Reading a minibinder's interface with a Uma2 family endonuclease

The starting design is an 88-residue minibinder that lays its first strand alongside a strand of its target, a Uma2 family endonuclease from Gloeobacterales. Every structure and outcome here is a computational prediction, and none comes from an assay.

Target sequence: MIAERQSPLSAIEYLEWEKCQQVRHEYISGEIFAMTGGSKAHSAIAVNLTAEVRTHLRSGPCQVFNADTKVQISADGPFFYPDLSVTCDERDNQPGYTAQYPCLIVEVLSPSTEAFDRGEKFRHYRRLASLQEYVLVDSHQPGVECYRRSSENNQLWVLQTYDNQSIVRLDSVDLDMPIAALYEKVQFGS

Starting binder: MDILIANEDNKAVAVEIEITENPELAEDIIKELEELGADVDEDEEYATVRIPLPEEDEDLDPEEKEEKIDELMEALIRLILRTSRRHQ

The predicted pose of the binder on its target:
Amino acid sequence: MIAERQSPLSAIEYLEWEKCQQVRHEYISGEIFAMTGGSKAHSAIAVNLTAEVRTHLRSGPCQVFNADTKVQISADGPFFYPDLSVTCDERDNQPGYTAQYPCLIVEVLSPSTEAFDRGEKFRHYRRLASLQEYVLVDSHQPGVECYRRSSENNQLWVLQTYDNQSIVRLDSVDLDMPIAALYEKVQFGS
Amino acid sequence: MDILIANEDNKAVAVEIEITENPELAEDIIKELEELGADVDEDEEYATVRIPLPEEDEDLDPEEKEEKIDELMEALIRLILRTSRRHQ
């Protein structure tokens, strides 16, 4: 992930500034970070993921967004663009550019963002009271890490990992998905 | 206070405890985990706790190790929940 380190921006200034930019930027505490393009593998995995989740949720109230929708953690940020977000909350039914109450967030890992996605980014996402699952999908080999919020203690998160041959369970959206579905027609490369 | 719990390659259970928001509860949880034989490493923001399989279980086959790790994780989850309730 590449940070553009300039004079600190308020959240309001960031939102206005970003409207005029040709690329999307994530925002944390006055700092902005340009989104870079992903590999073809990253893109294909994100497409497969969206197809599986969106098809499953076709008949219900949940909205599924790709990386073009901003997720707002709190009033003054951070603002992130996860590869997939799902919100089933009517408060997110308003037109606009931002989701605030996702129950599921999925990031497809890339080398430049992997440490951040596992660490600080996840810490910010945990501040969303609505969030039930945070899922990391490997883009170099079949692998999924699912952090699932405990129904008995909303501060307790349990990691479950999935390898090649596993059925991935997404409790937040009541979906069982073969890991192979995420990697269908994906060409891996270093 | 966030608490993360994970199976470490069927060799141990790893627990990460954010300690800044509620240091008294974190200390109580860490103390309980240490009584179970945990290895603890703290910095200013986090305690990293590792509870390995007992030495006598190191020779079990992989499926048996997974079962032992799952049992340990369930026990630790219950311990954390109980400790949190007492702290209220």
């Amino acid at each position: 992930m590449i940070a553009e380190r300039q004079s600190p921006l308020s959240a309001i200034e960031y939102l206005e500034w970003e409207k005029c930019q040709q690329v999307r930027h994530e925002y944390i505490s006055g700092e902005i970070f340009a989104m870079t393009g992903g590999s073809k593998a990253h893109s294909a995995i994100a497409v497969n993921l969206t197809a599986e989740v969106r098809t499953h949720l076709r008949s219900g109230p949940c909205q599924v967004f790709n990386a073009d929708t901003k997720v707002q953690i709190s009033a003054d940020g951070p603002f992130f663009y996860p590869d997939l977000s799902v919100t089933c909350d009517e408060r997110d039914n308003q037109p606009g550019y931002t989701a605030q109450y996702p129950c599921l967030i999925v990031e497809v890992l890339s080398p430049s963002t992997e440490a951040f996605d596992r660490g600080e980014k996840f810490r910010h996402y945990r501040r969303l009271a609505s969030l039930q699952e945070y899922v990391l999908v490997d883009s170099h080999q079949p692998g999924v890490e699912c952090y699932r919020r405990s129904s008995e203690n909303n501060q307790l998160w349990v990691l479950q990992t999935y390898d090649n041959q596993s059925i991935v369970r997404l409790d937040s959206v009541d979906l069982d998905m073969p890991i192979a579905a995420l990697y269908e027609k994906v060409q891996f490369g270093s | 206070m966030d608490i993360l719990i994970a199976n470490e390659d069927n060799k141990a259970v790893a627990v990460e405890i954010e300690i800044t928001e509620n240091p008294e509860l974190a200390e109580d949880i860490i103390k309980e985990l240490e009584e179970l034989g945990a290895d603890v490493d703290e910095d200013e923001e986090y305690a990293t706790v590792r509870i390995p399989l007992p030495e006598e279980d190191e020779d079990l086959d992989p499926e048996e190790k997974e079962e032992k790790i799952d049992e340990l994780m369930e026990a630790l989850i219950r311990l954390i929940l109980r400790t949190s309730r007492r702290h209220q």

Binder I3 and I5 form backbone hydrogen bonds with target Q155, W157 and L159. Nearby, binder D2 pairs with target R126, L4 rests against F122, R126 and Y147, and Y46 meets R123. From the binder's second helix, I77 touches target L156, and L81 touches loop residues E152 and N153. Each round mutates the baseline, the best design so far.

Problem. Binder D2, in the first strand, lies against target R126 and forms a salt bridge with it. What does D2W do to predicted binding?

Solution. Predicted binding becomes weaker, and the baseline stays. The variant cannot be placed reliably on the target, so any reason is tentative: a bulky indole may suit the space beside the arginine poorly.

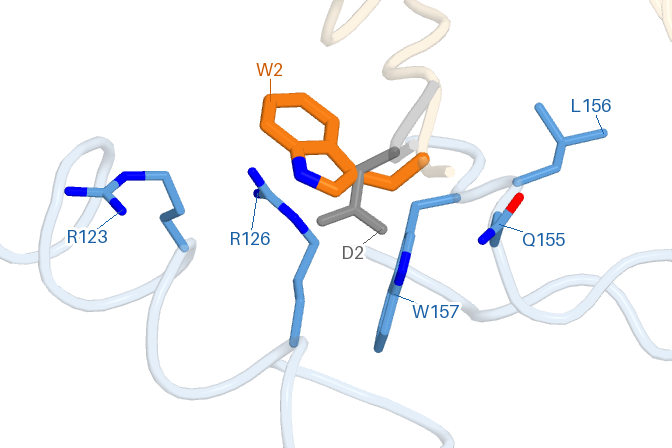
D2W on the earlier pose near target R123 and R126, with the old side chain gray, the new one orange and target residues blue. Here and below, any dashes link polar atoms that lie close in one sampled model; the text counts only contacts that most of the models share.

Problem. Binder I5 bonds through its backbone to target W157 and L159, and its side chain touches V158. Is I5V likely to gain or lose affinity?

Solution. A large gain is predicted, and I5V is carried forward. V5 keeps the backbone bonds but lets go of V158, while binder L4 now reaches target W157. Valine favors strands as isoleucine does, and its smaller size may let the paired strands settle better.

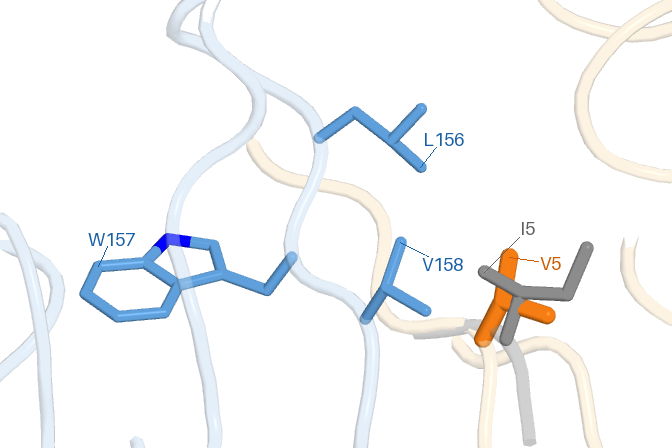
I5V beside target L156, W157 and V158.

Problem. Binder N7, further along the strand, only grazes target L159. Would you class N7Q as enhancing, reducing or neutral for predicted affinity?

Solution. It is predicted to enhance affinity and joins the baseline. Q7 rests against L159, probably because its extra methylene adds reach while the side chain stays slim and polar at the tip.

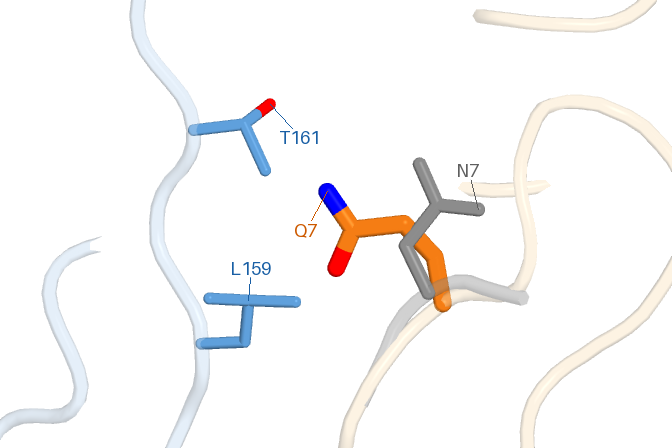
N7Q beside target L159 and T161.

Problem. Binder D2 still holds its salt bridge to target R126. Should D2S bind less or more avidly than the baseline?

Solution. More avidly, by prediction, so S2 is kept. It touches R126 and hydrogen-bonds to it, while binder I80 gains contact with target L156 and binder S84 a hydrogen bond to N153. A small polar residue seems sufficient here and may let the helix seat better.

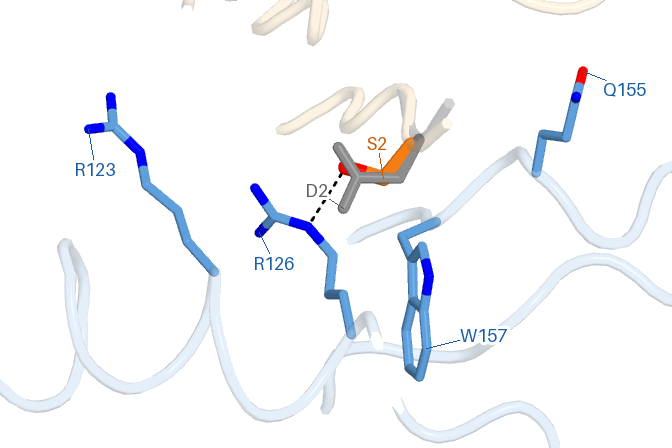
D2S beside target R123, R126, Q155 and W157.

Problem. In the current baseline, binder I77 in the second helix leans on target V158. How does I77S affect predicted binding?

Solution. Predicted binding becomes much weaker, and I77 stays. No dependable complex emerges, but a hydroxyl is plausibly unwelcome against this nonpolar patch.

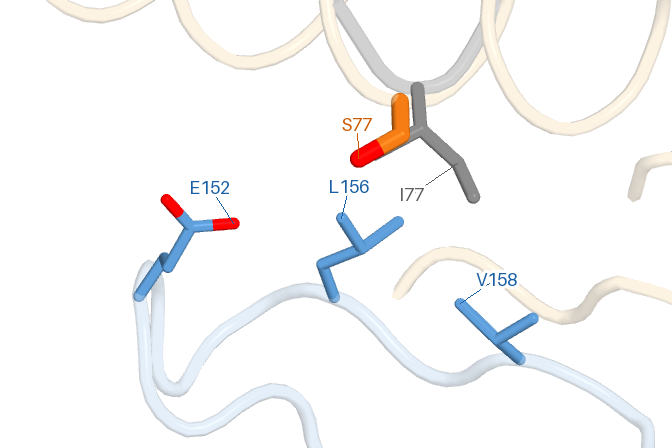
I77S on the earlier pose near target E152, L156 and V158.

Problem. Binder L25, in the first helix, brushes target Q155. In the second helix, M73 brushes V158 and L159, and S84 hydrogen-bonds to N153. Is L25T/M73L/S84E likely to gain or lose affinity?

Solution. A large loss is predicted, and the baseline stands. The binder sits differently: T25 has no lasting target contact, L73 skims R118, F122 and R126, and E84 touches and hydrogen-bonds to T161. The shift cannot be assigned to any one mutation.

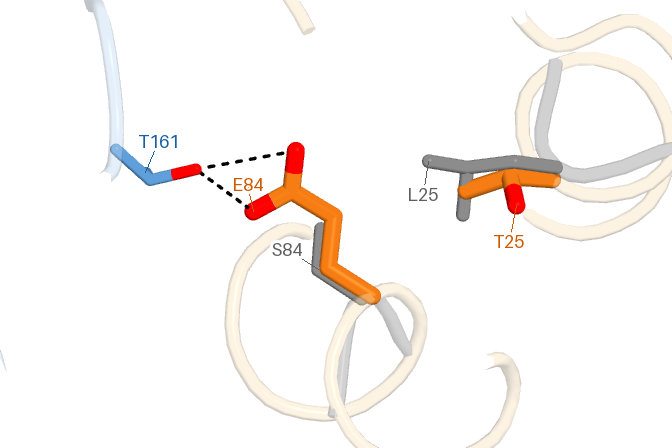
S84E and L25T with target T161, the old binder overlaid on the new pose.

Problem. Binder L4 nestles among target F122, Y147 and W157. Is L4I expected to enhance affinity, reduce it or be neutral?

Solution. It is expected to reduce affinity sharply, so L4 stays. I4 retains only Y147, and binder E16 loses its salt bridge to target R126. Branching closer to the backbone probably fits this aromatic cluster badly, even at the same volume.

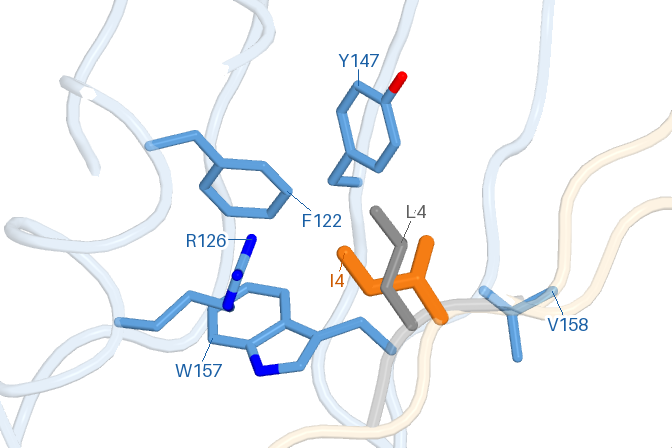
L4I among target F122, R126, Y147 and W157.

Problem. Binder L4 contacts those same aromatics, V5 bonds to the backbone of target W157 and L159, and L25 grazes Q155. Should L4Y/V5L/L25M bind less or more avidly than the baseline?

Solution. Far less avidly, as modelled, and it is dropped. In an altered pose, Y4 lies on target L156 and V158, L5 touches Y147 and keeps its backbone bond only to W157, and M25 makes no consistent contact. Larger side chains may disturb the strand pairing, though their individual effects are unknown.

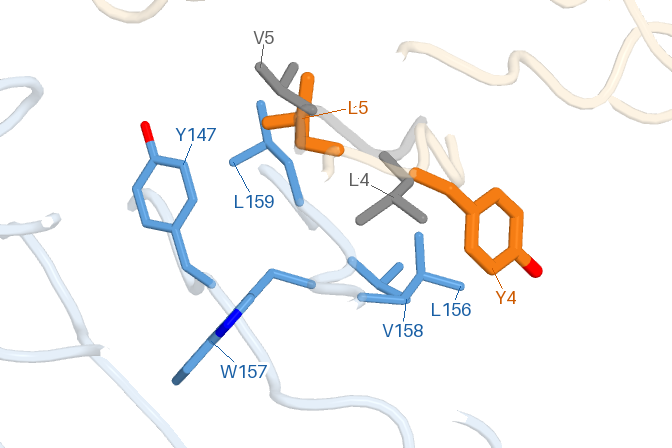
L4Y and V5L with target Y147 and W157 to L159, the old binder overlaid on the new pose.

Problem. Binder Q7 lies against target L159. What consequence does Q7F have for predicted binding?

Solution. Predicted binding becomes much weaker, so Q7 remains. The variant's placement is uncertain. A rigid, nonpolar ring may be unable to settle where flexible glutamine does.

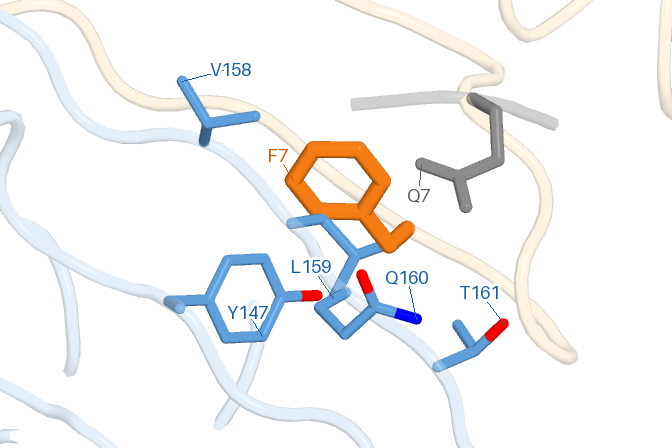
Q7F on the earlier pose near target Y147, L159 and T161.

Problem. Binder L81, in the second helix, touches target E152, N153 and L156. Is L81I likely to gain or lose affinity?

Solution. A large loss is predicted, and L81 stays. I81 keeps E152 and L156 but loses N153. Leucine's shape may follow the loop better, and beta-branched residues are also less comfortable in helices.

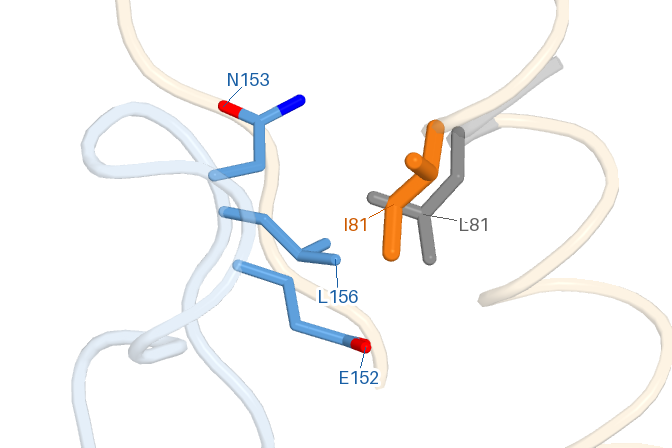
L81I beside target E152, N153 and L156.

Problem. Binder M73 makes only light contact with target V158 and L159. Would you class M73R as enhancing, reducing or neutral for predicted affinity?

Solution. It is predicted to reduce affinity strongly and is not kept. With no trustworthy pose to inspect, one can only suspect that a charge is costly beside these hydrophobic residues.

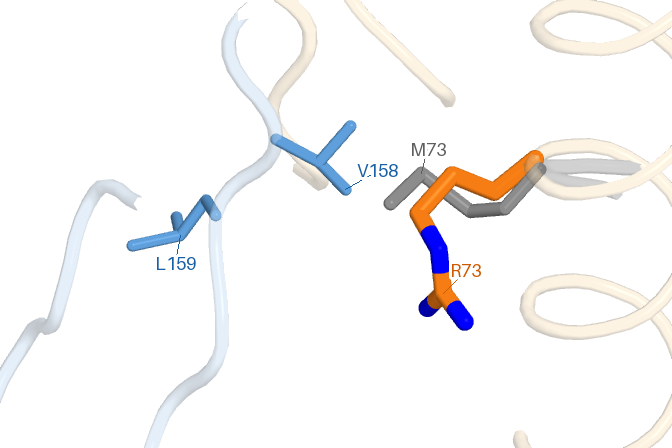
M73R on the earlier pose near target V158 and L159.

Problem. Binder L25 skims target Q155, Y46 in the fourth strand meets R123, and L81 touches E152, N153 and L156. Should L25G/Y46F/L81V bind less or more avidly than the baseline?

Solution. Far less avidly, the prediction says, and the baseline holds. The complex is too uncertain for contacts to explain this. Glycine and valine can both unsettle helices, and phenylalanine lacks tyrosine's hydroxyl, but the causes cannot be separated.

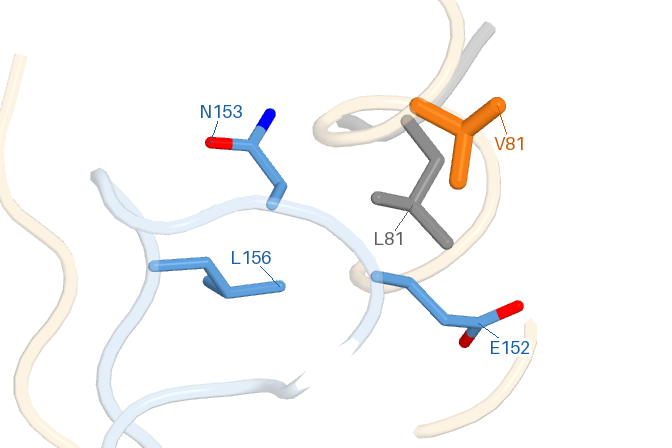
L81V on the earlier pose near target E152, N153 and L156.

Problem. Binder L4 still sits among target F122, Y147 and W157. What does L4M do to predicted binding?

Solution. Predicted binding becomes much weaker, and leucine is retained. M4 touches Y147 and W157 but misses F122. Every replacement tried here loses F122, suggesting that leucine's forked tip fits the whole cluster particularly well.

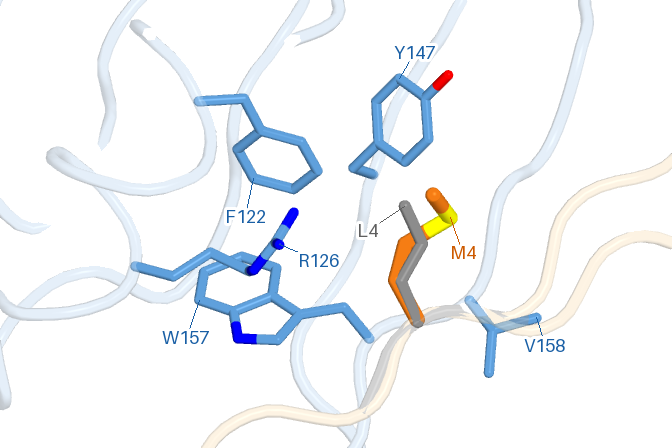
L4M among target F122, R126, Y147 and W157.

Problem. Binder E16, in the second strand, forms salt bridges with target R123 and R126. Is E16Y likely to gain or lose affinity?

Solution. A large loss is predicted, so E16 stays. No reliable arrangement is found, but neutral tyrosine cannot balance the arginines' charge, which is a likely cause.

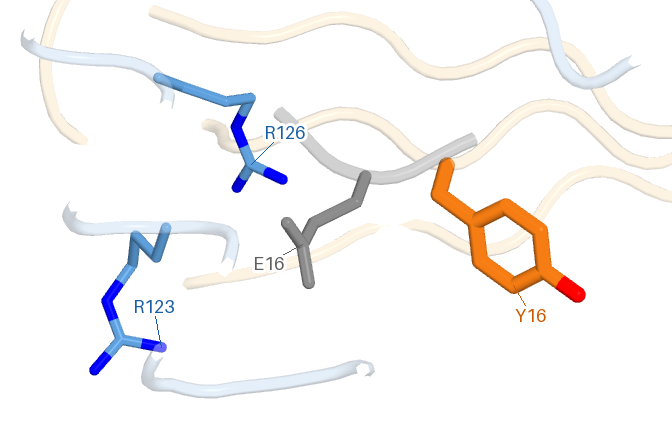
E16Y on the earlier pose near target R123 and R126.

Problem. In the binder's second helix, E66 has no lasting target contact, I77 leans on target V158, and S84 hydrogen-bonds to N153. Is E66K/I77A/S84I expected to enhance affinity, reduce it or be neutral?

Solution. It is expected to enhance affinity and becomes the baseline. K66 grazes target T161, A77 brushes L156 and V158, I84 rests on N153, and binder V5 regains V158. No mutation can take sole credit. Still, alanine's tolerance in this combination suggests that serine's trouble at 77 was polarity or poor helix preference more than small size.

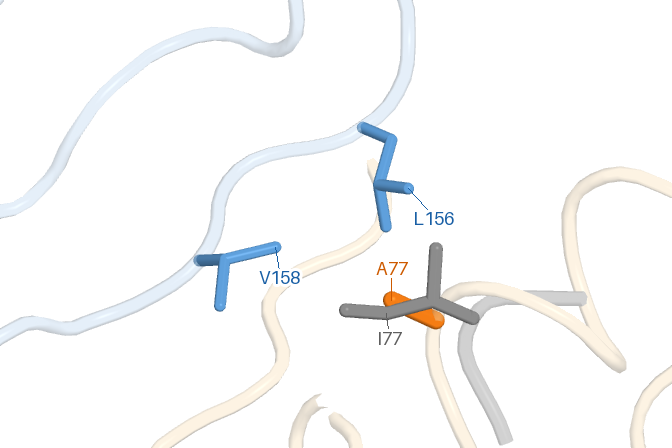
I77A beside target L156 and V158.

This last baseline is the best design overall. It carries D2S/I5V/N7Q/E66K/I77A/S84I, has a confidently modelled interface, and is predicted to bind far better than the start.

Final binder: MSILVAQEDNKAVAVEIEITENPELAEDIIKELEELGADVDEDEEYATVRIPLPEEDEDLDPEEKKEKIDELMEALARLILRTIRRHQ

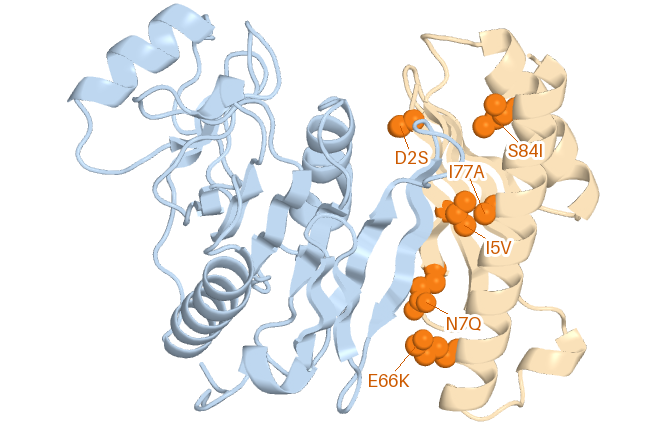
The final complex, with the target pale blue, the binder pale orange and side chains that differ from the start as orange spheres.

The predictions favor a binder that pairs its backbone with target Q155, W157 and L159 through positions 3 and 5, with compact valine at 5. They favor leucine at 4 for the aromatic cluster of F122, Y147 and W157, and glutamine at 7 against L159. At the target's arginines, they favor small, polar serine at 2 and acidic glutamate at 16, with Y46 retained beside R123.

On the binder's second helix, the favored design presents I80 and L81 to target L156, I84 to N153, and R78 in a salt bridge with E152. The predictions disfavor large aromatics at binder positions 2, 7 and 16, arginine at 73 or serine at 77 beside target V158, and even conservative-looking replacements for L4 and L81.